# Recognition of a DUF2769 domain-containing protein by a nanobody

The helical site on this DUF2769 domain-containing protein mixed leucine, methionine and valine with charged lysine, glutamate and aspartate. Such a surface poses a chemical problem: a binder must cover nonpolar side chains without depriving the neighboring charges of water or hydrogen-bond partners.

Target sequence: MSEVARTKENLEHCRCMDCPSYTLGCKVKNMPGNVYKLMGDLNDVEHFEALYCAFEKSRCIEEDRGCLCEQCPVHAQYHLNREDYCLKTGGLTEPEAAEAYQNHIEQERLRH

Starting nanobody: QVQLQESGGGLVQAGGSLRLSCAASGSLSSNYIMGWYRQAPGKEREFVAAIDTYGDTEYADSVKGRFTISRDNAKNTVYLQMNSLKPEDTAVYYCAVWLLGGIIRSYWGQGTQVTVSS

All structures and outcomes described here were computed, and they remain predictions that no measurement has checked. Residues are numbered sequentially along each chain, not by an antibody scheme. Each trial mutated the current lead, initially the starting nanobody, and was compared with it.

## Ile33 to Leu and Asp52 to Asn

In the binder, Ile33 of CDR1 lay against target Leu24 and Lys27, while Asp52 of CDR2 grazed Leu24. With both mutations, predicted binding stayed put, and the pair was set aside. Leu33 kept the same partners, Asn52 had no lasting contact, and CDR3 lost packing against target Lys8, Pro32 and Val35. Leucine probably served much as its isomer had.

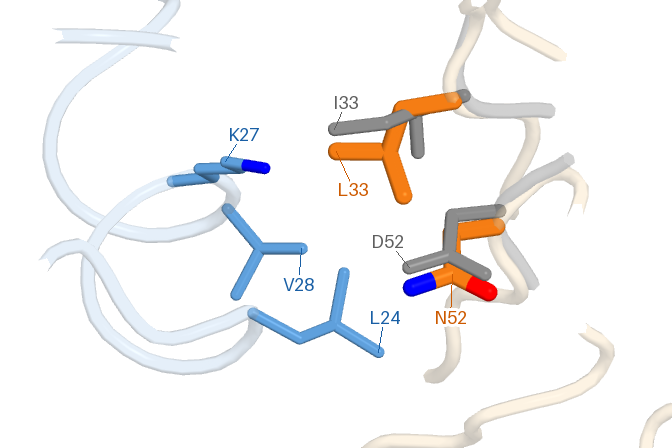
Ile33 to Leu and Asp52 to Asn, with old side chains in gray, new ones in orange, and target Leu24, Lys27 and Val28 in blue. Only one of the repeated predictions is pictured each time, with dashes for its possible hydrogen bonds; only those that persist from model to model count as bonds in the text.

## Gly101 to Ser and Ser106 to Val

These CDR3 residues brushed target Glu12 and Val35, respectively. Binding held in the model, and the current lead was retained. Ser101 stayed peripheral, and Val106 reached target Met31. However, binder Ile104 left Met31 and binder Trp98 left target Pro32 and Val35, so gains and losses may have cancelled.

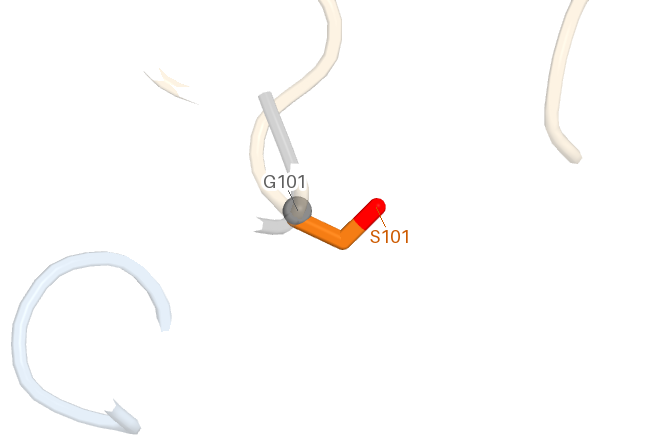
Gly101 to Ser, with no target residue near enough to be drawn.

## Asn31 to Gly

Asn31 in CDR1 formed a hydrogen bond to target Asp18. The predicted effect of removing its side chain was neutral, and the mutation was not kept. The bond disappeared, as did the contact of binder Ile103 with target Lys8. An exposed hydrogen bond competes with water, which may explain its small value in this design.

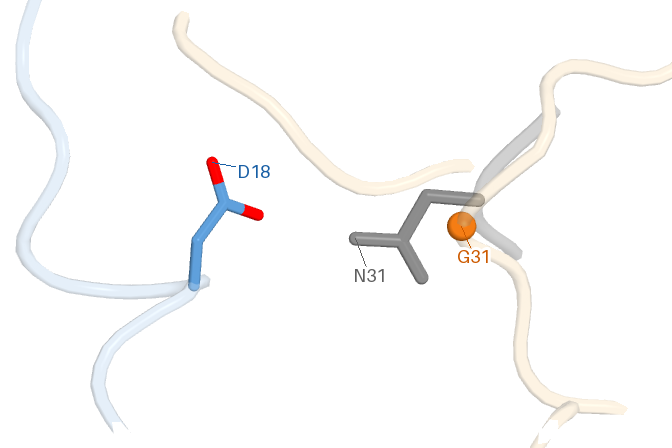
Asn31 to Gly beside target Asp18.

## Asn31 to His

The same partner of target Asp18 was next exchanged for histidine. Computed binding resembled that of the current lead, which stayed in place. His31 found no stable partner. Elsewhere, binder Glu58 gained target Val28 and binder Ile103 gained Leu11 and Asn34, perhaps offsetting CDR3 losses at target Lys8, Met31 and Pro32.

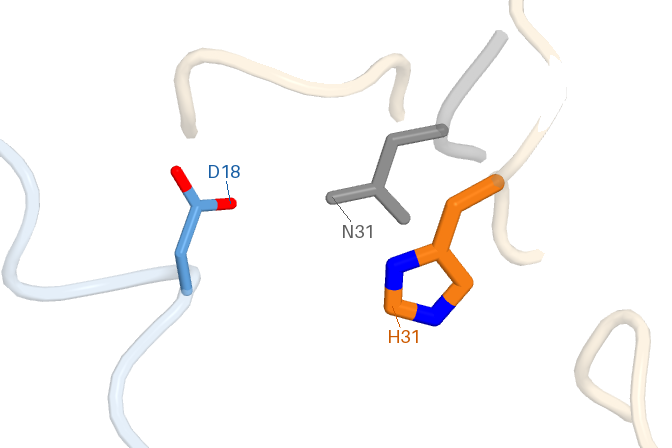
Asn31 to His beside target Asp18.

## Asp56 to Leu

Asp56 in CDR2 only skimmed target Leu24. Predicted binding was essentially unchanged by leucine, which was not adopted. Leu56 settled against Leu24, while binder Ile103 lost target Lys8. Extra nonpolar contact at this edge apparently brought little net benefit.

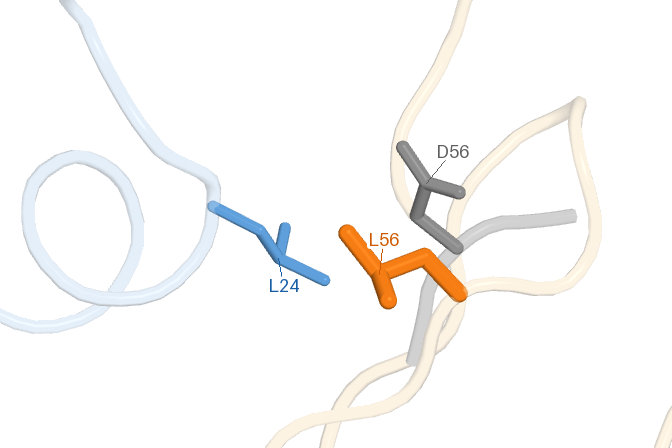
Asp56 to Leu near target Leu24.

## Asp56 to Gly and Gly102 to Asp

Binder Asp56 bordered target Leu24, and Gly102 in CDR3 lightly touched target Leu11 and Glu12. Modelled binding held, and neither mutation was carried forward. Gly56 remained marginal, Asp102 made no persistent contact, and CDR3 lost packing at target Lys8, Pro32 and Val35. The new carboxylate may have been tolerated by staying in water.

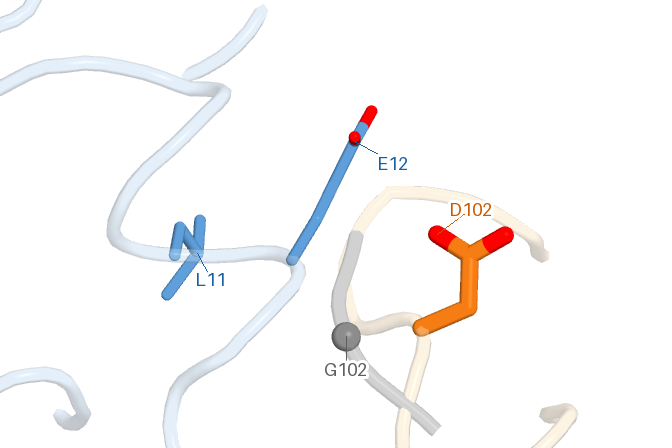
Gly102 to Asp near target Leu11 and Glu12.

## Ser106 to Arg

Ser106 in CDR3 sat at the fringe of target Val35. Arginine was evaluated here, and the prediction was neutral, leaving the current lead as it was. Arg106 engaged nothing steadily, and binder Trp98 lost target Pro32. The long, charged side chain probably remained solvated.

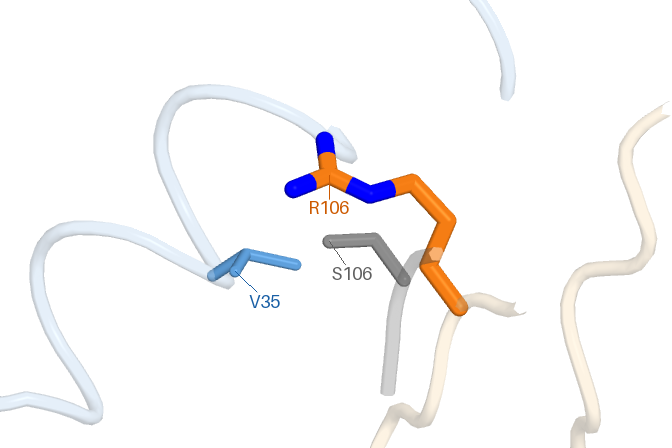
Ser106 to Arg near target Val35.

## Gly101 to Leu

Gly101 in CDR3 made glancing contact with target Glu12. Expected binding by the leucine variant was close to that of the current lead, and it was set aside. Leu101 was equally peripheral, but binder Arg105 formed a salt bridge with Glu12. That gain may have been balanced by loss of the hydrogen bond to target Asp18 and of CDR3 contacts with target Lys8 and Met31.

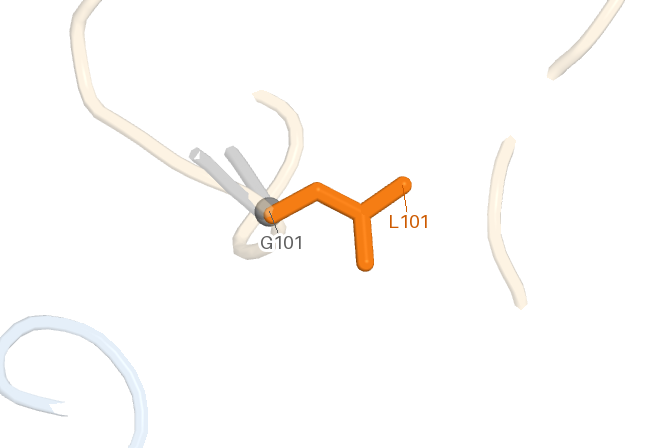
Gly101 to Leu, with no target residue within drawing range.

## Asp52 to His

Asp52 in CDR2 lay just within reach of target Leu24. With histidine, predicted binding stayed level, and aspartate was retained. His52 touched Leu24 just as lightly and no other contact changed, suggesting that this design asked little of the position.

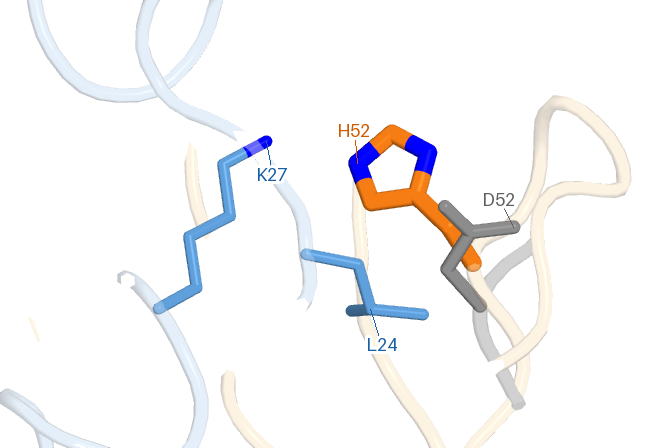
Asp52 to His near target Leu24 and Lys27.

## Asn31 to Tyr and Ile104 to Phe

Binder Asn31 bonded to target Asp18, and Ile104 in CDR3 rested on target Met31, Asn34 and Val35. Computed binding held with the two aromatic residues, and neither was kept. Tyr31 merely grazed target Lys27, Phe104 shifted to target Leu38, and binder Trp98 lost target Pro32. The contacts did not explain why these losses cost so little.

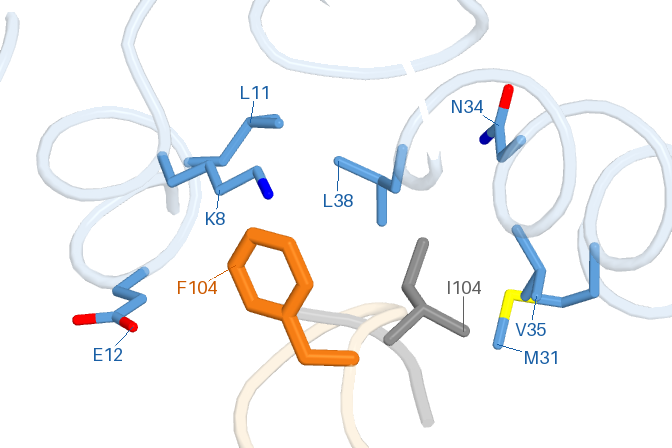
Ile104 to Phe among target Lys8, Leu11, Glu12, Met31, Asn34, Val35 and Leu38.

## Thr57 to Ile and Ile104 to Pro

Thr57 in CDR2 scarcely met target Leu24, while binder Ile104 covered target Met31, Asn34 and Val35. The prediction for this pair was strongly favorable, and the variant became the current lead.

Ile57 remained marginal, but Pro104 nestled against a different group of target residues: Leu11, Met17 and Leu38. Its neighbor Ile103 also gained Leu11. Proline restricts the backbone, and it may have shaped CDR3 to fit this nonpolar patch. The contacts pointed toward Pro104, although neither mutation was tested alone.

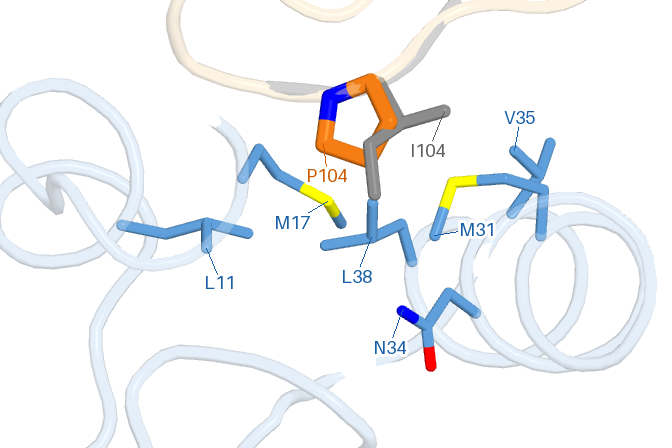
Ile104 to Pro among target Leu11, Met17, Met31, Asn34, Val35 and Leu38.

## Asp52 to Val

In the new lead, binder Asp52 pressed against target Leu24. Predicted binding by the valine variant fell far behind that of the current lead, and it was discarded. Val52 still met Leu24, and framework Tyr37 gained target Pro32. However, binder Asn31 lost its bond to target Asp18, and binder Leu100 left target Lys27.

Asparagine and histidine had been tolerated here in the starting design. Either the position needed a polar side chain without valine's branching near the backbone, or the rearranged interface may simply have been less forgiving.

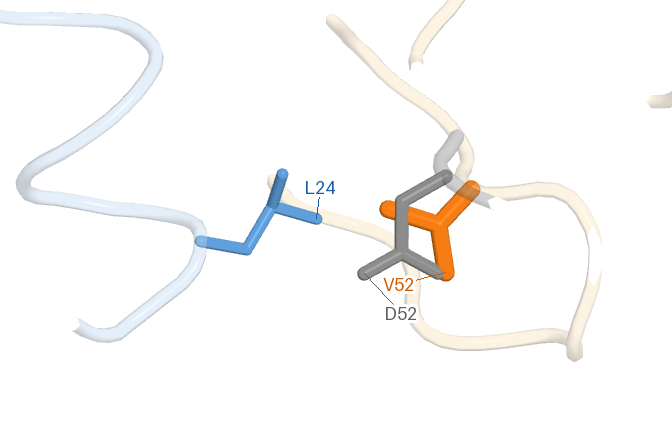
Asp52 to Val beside target Leu24.

## Leu99 to Asn and Ile103 to Leu

In CDR3, Leu99 had no regular partner, whereas Ile103 lay across target Lys8, Leu11 and Glu12 and bonded to Glu12 through its backbone. Modelled binding stayed about the same, and the pair was not adopted. Asn99 remained free, and Leu103 preserved the packing without the hydrogen bond. Aliphatic bulk at position 103 seemed to matter more than its exact shape.

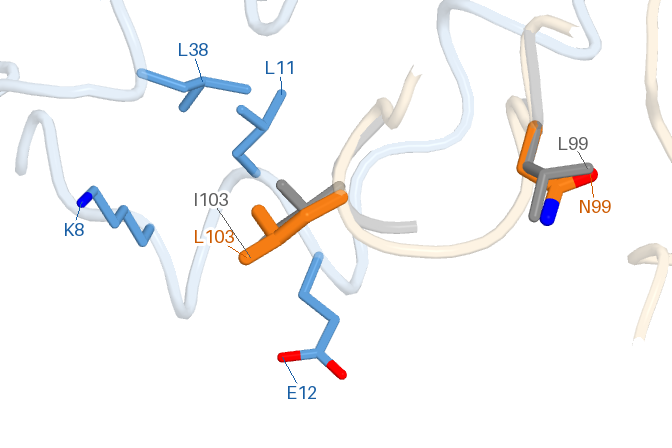
Ile103 to Leu and Leu99 to Asn, with target Lys8, Leu11, Glu12 and Leu38.

## Trp98 to Tyr

Trp98 in CDR3 covered target Met31, Pro32 and Val35. Predicted binding improved with tyrosine, and the mutation joined the current lead. Tyr98 kept those partners, while binder Ile33 gained target Val28. The smaller ring may have let the surfaces settle closer while still supplying an aromatic face.

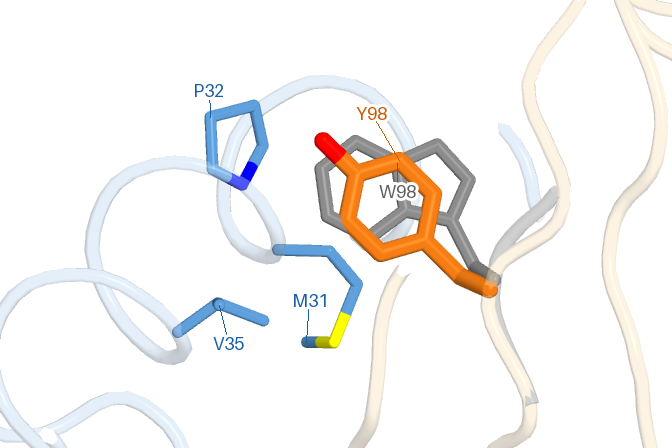
Trp98 to Tyr against target Met31, Pro32 and Val35.

## Ile33 to His

Ile33 in CDR1 now touched target Leu24, Lys27 and Val28. The computed effect of histidine was favorable, and it was carried forward. His33 retained Leu24 and Lys27 but not Val28. Binder Asp56 closed onto Leu24, and binder Ser106 lost target Val35. A flat, polar ring may have suited the boundary between a leucine and a lysine better than isoleucine or leucine did, though the contacts alone did not explain the gain.

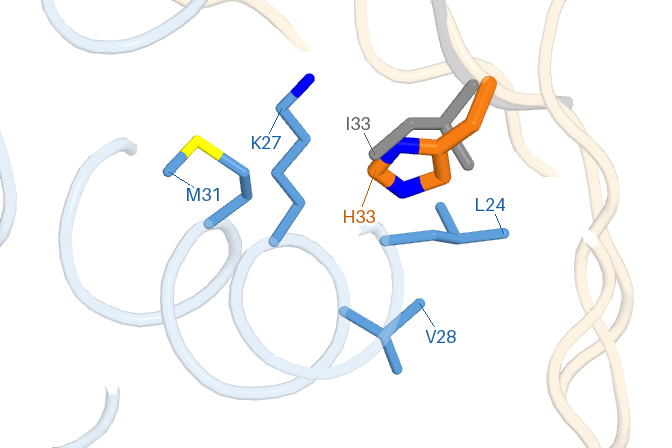
Ile33 to His near target Leu24, Lys27, Val28 and Met31.

## Asn31 to Val and Gly102 to Asp

Binder Asn31 now hydrogen-bonded to target Asp18 and the backbone of Met17, while binder Gly102 skirted target Leu11, Glu12 and Met17. Predicted binding by this variant trailed that of the current lead by a wide margin, and it was rejected. Neither new residue held a contact, and binder Ile103 lost Leu11.

Valine's side chain cannot form hydrogen bonds, and aspartate may have disturbed the turn preceding binder Pro104. Other replacements of Asn31, and Asp102 itself, had been tolerated earlier. The penalty therefore probably depended on the altered interface, and it could not be assigned to either mutation.

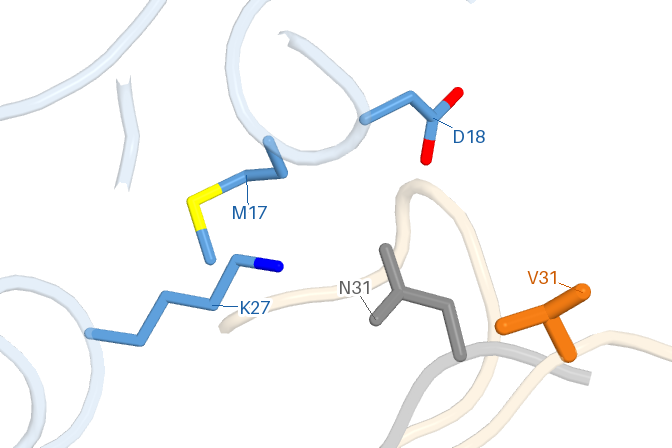
Asn31 to Val near target Met17, Asp18 and Lys27.

## The resulting nanobody

The best design combined Ile33 to His, Thr57 to Ile, Trp98 to Tyr and Ile104 to Pro. It was predicted to bind far better than the starting nanobody, and its interface was modelled with confidence.

Final sequence: QVQLQESGGGLVQAGGSLRLSCAASGSLSSNYHMGWYRQAPGKEREFVAAIDTYGDIEYADSVKGRFTISRDNAKNTVYLQMNSLKPEDTAVYYCAVYLLGGIPRSYWGQGTQVTVSS

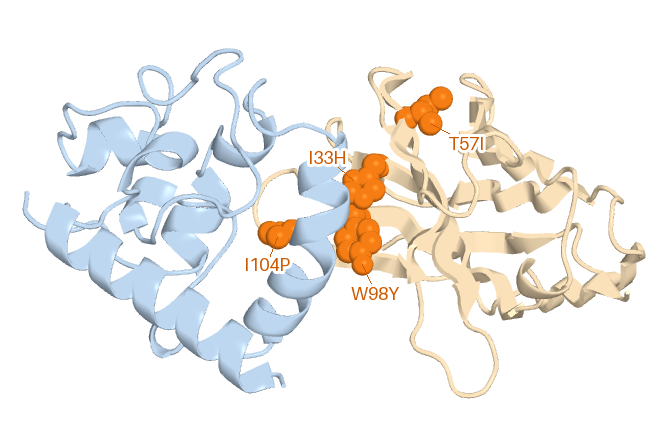
The whole final complex, with the target in pale blue, the binder in pale orange and the mutated side chains as orange spheres.

## What the predictions favored

The predictions favored a CDR3 that covered the target's nonpolar patches. Pro104, introduced together with Ile57, lay on target Leu11, Met17 and Leu38, beside an isoleucine or leucine at binder position 103. Tyrosine was preferred to tryptophan at position 98, over target Met31, Pro32 and Val35, while binder Leu100 spanned target Met17, Lys27 and Met31.

Around target Leu24, the favored binder placed the polar residues His33, Asp52, Asp56 and Glu58. Framework Phe47 covered target Val28, and binder Asn31 supplied hydrogen bonds to target Met17 and Asp18.

Added bulk or charge at binder positions 56, 101 and 106 brought no predicted gain in the starting design. Once CDR3 had repacked, the changes to avoid were valine at position 52 and the combination of valine at 31 with aspartate at 102, even though all three positions had earlier accepted mutations.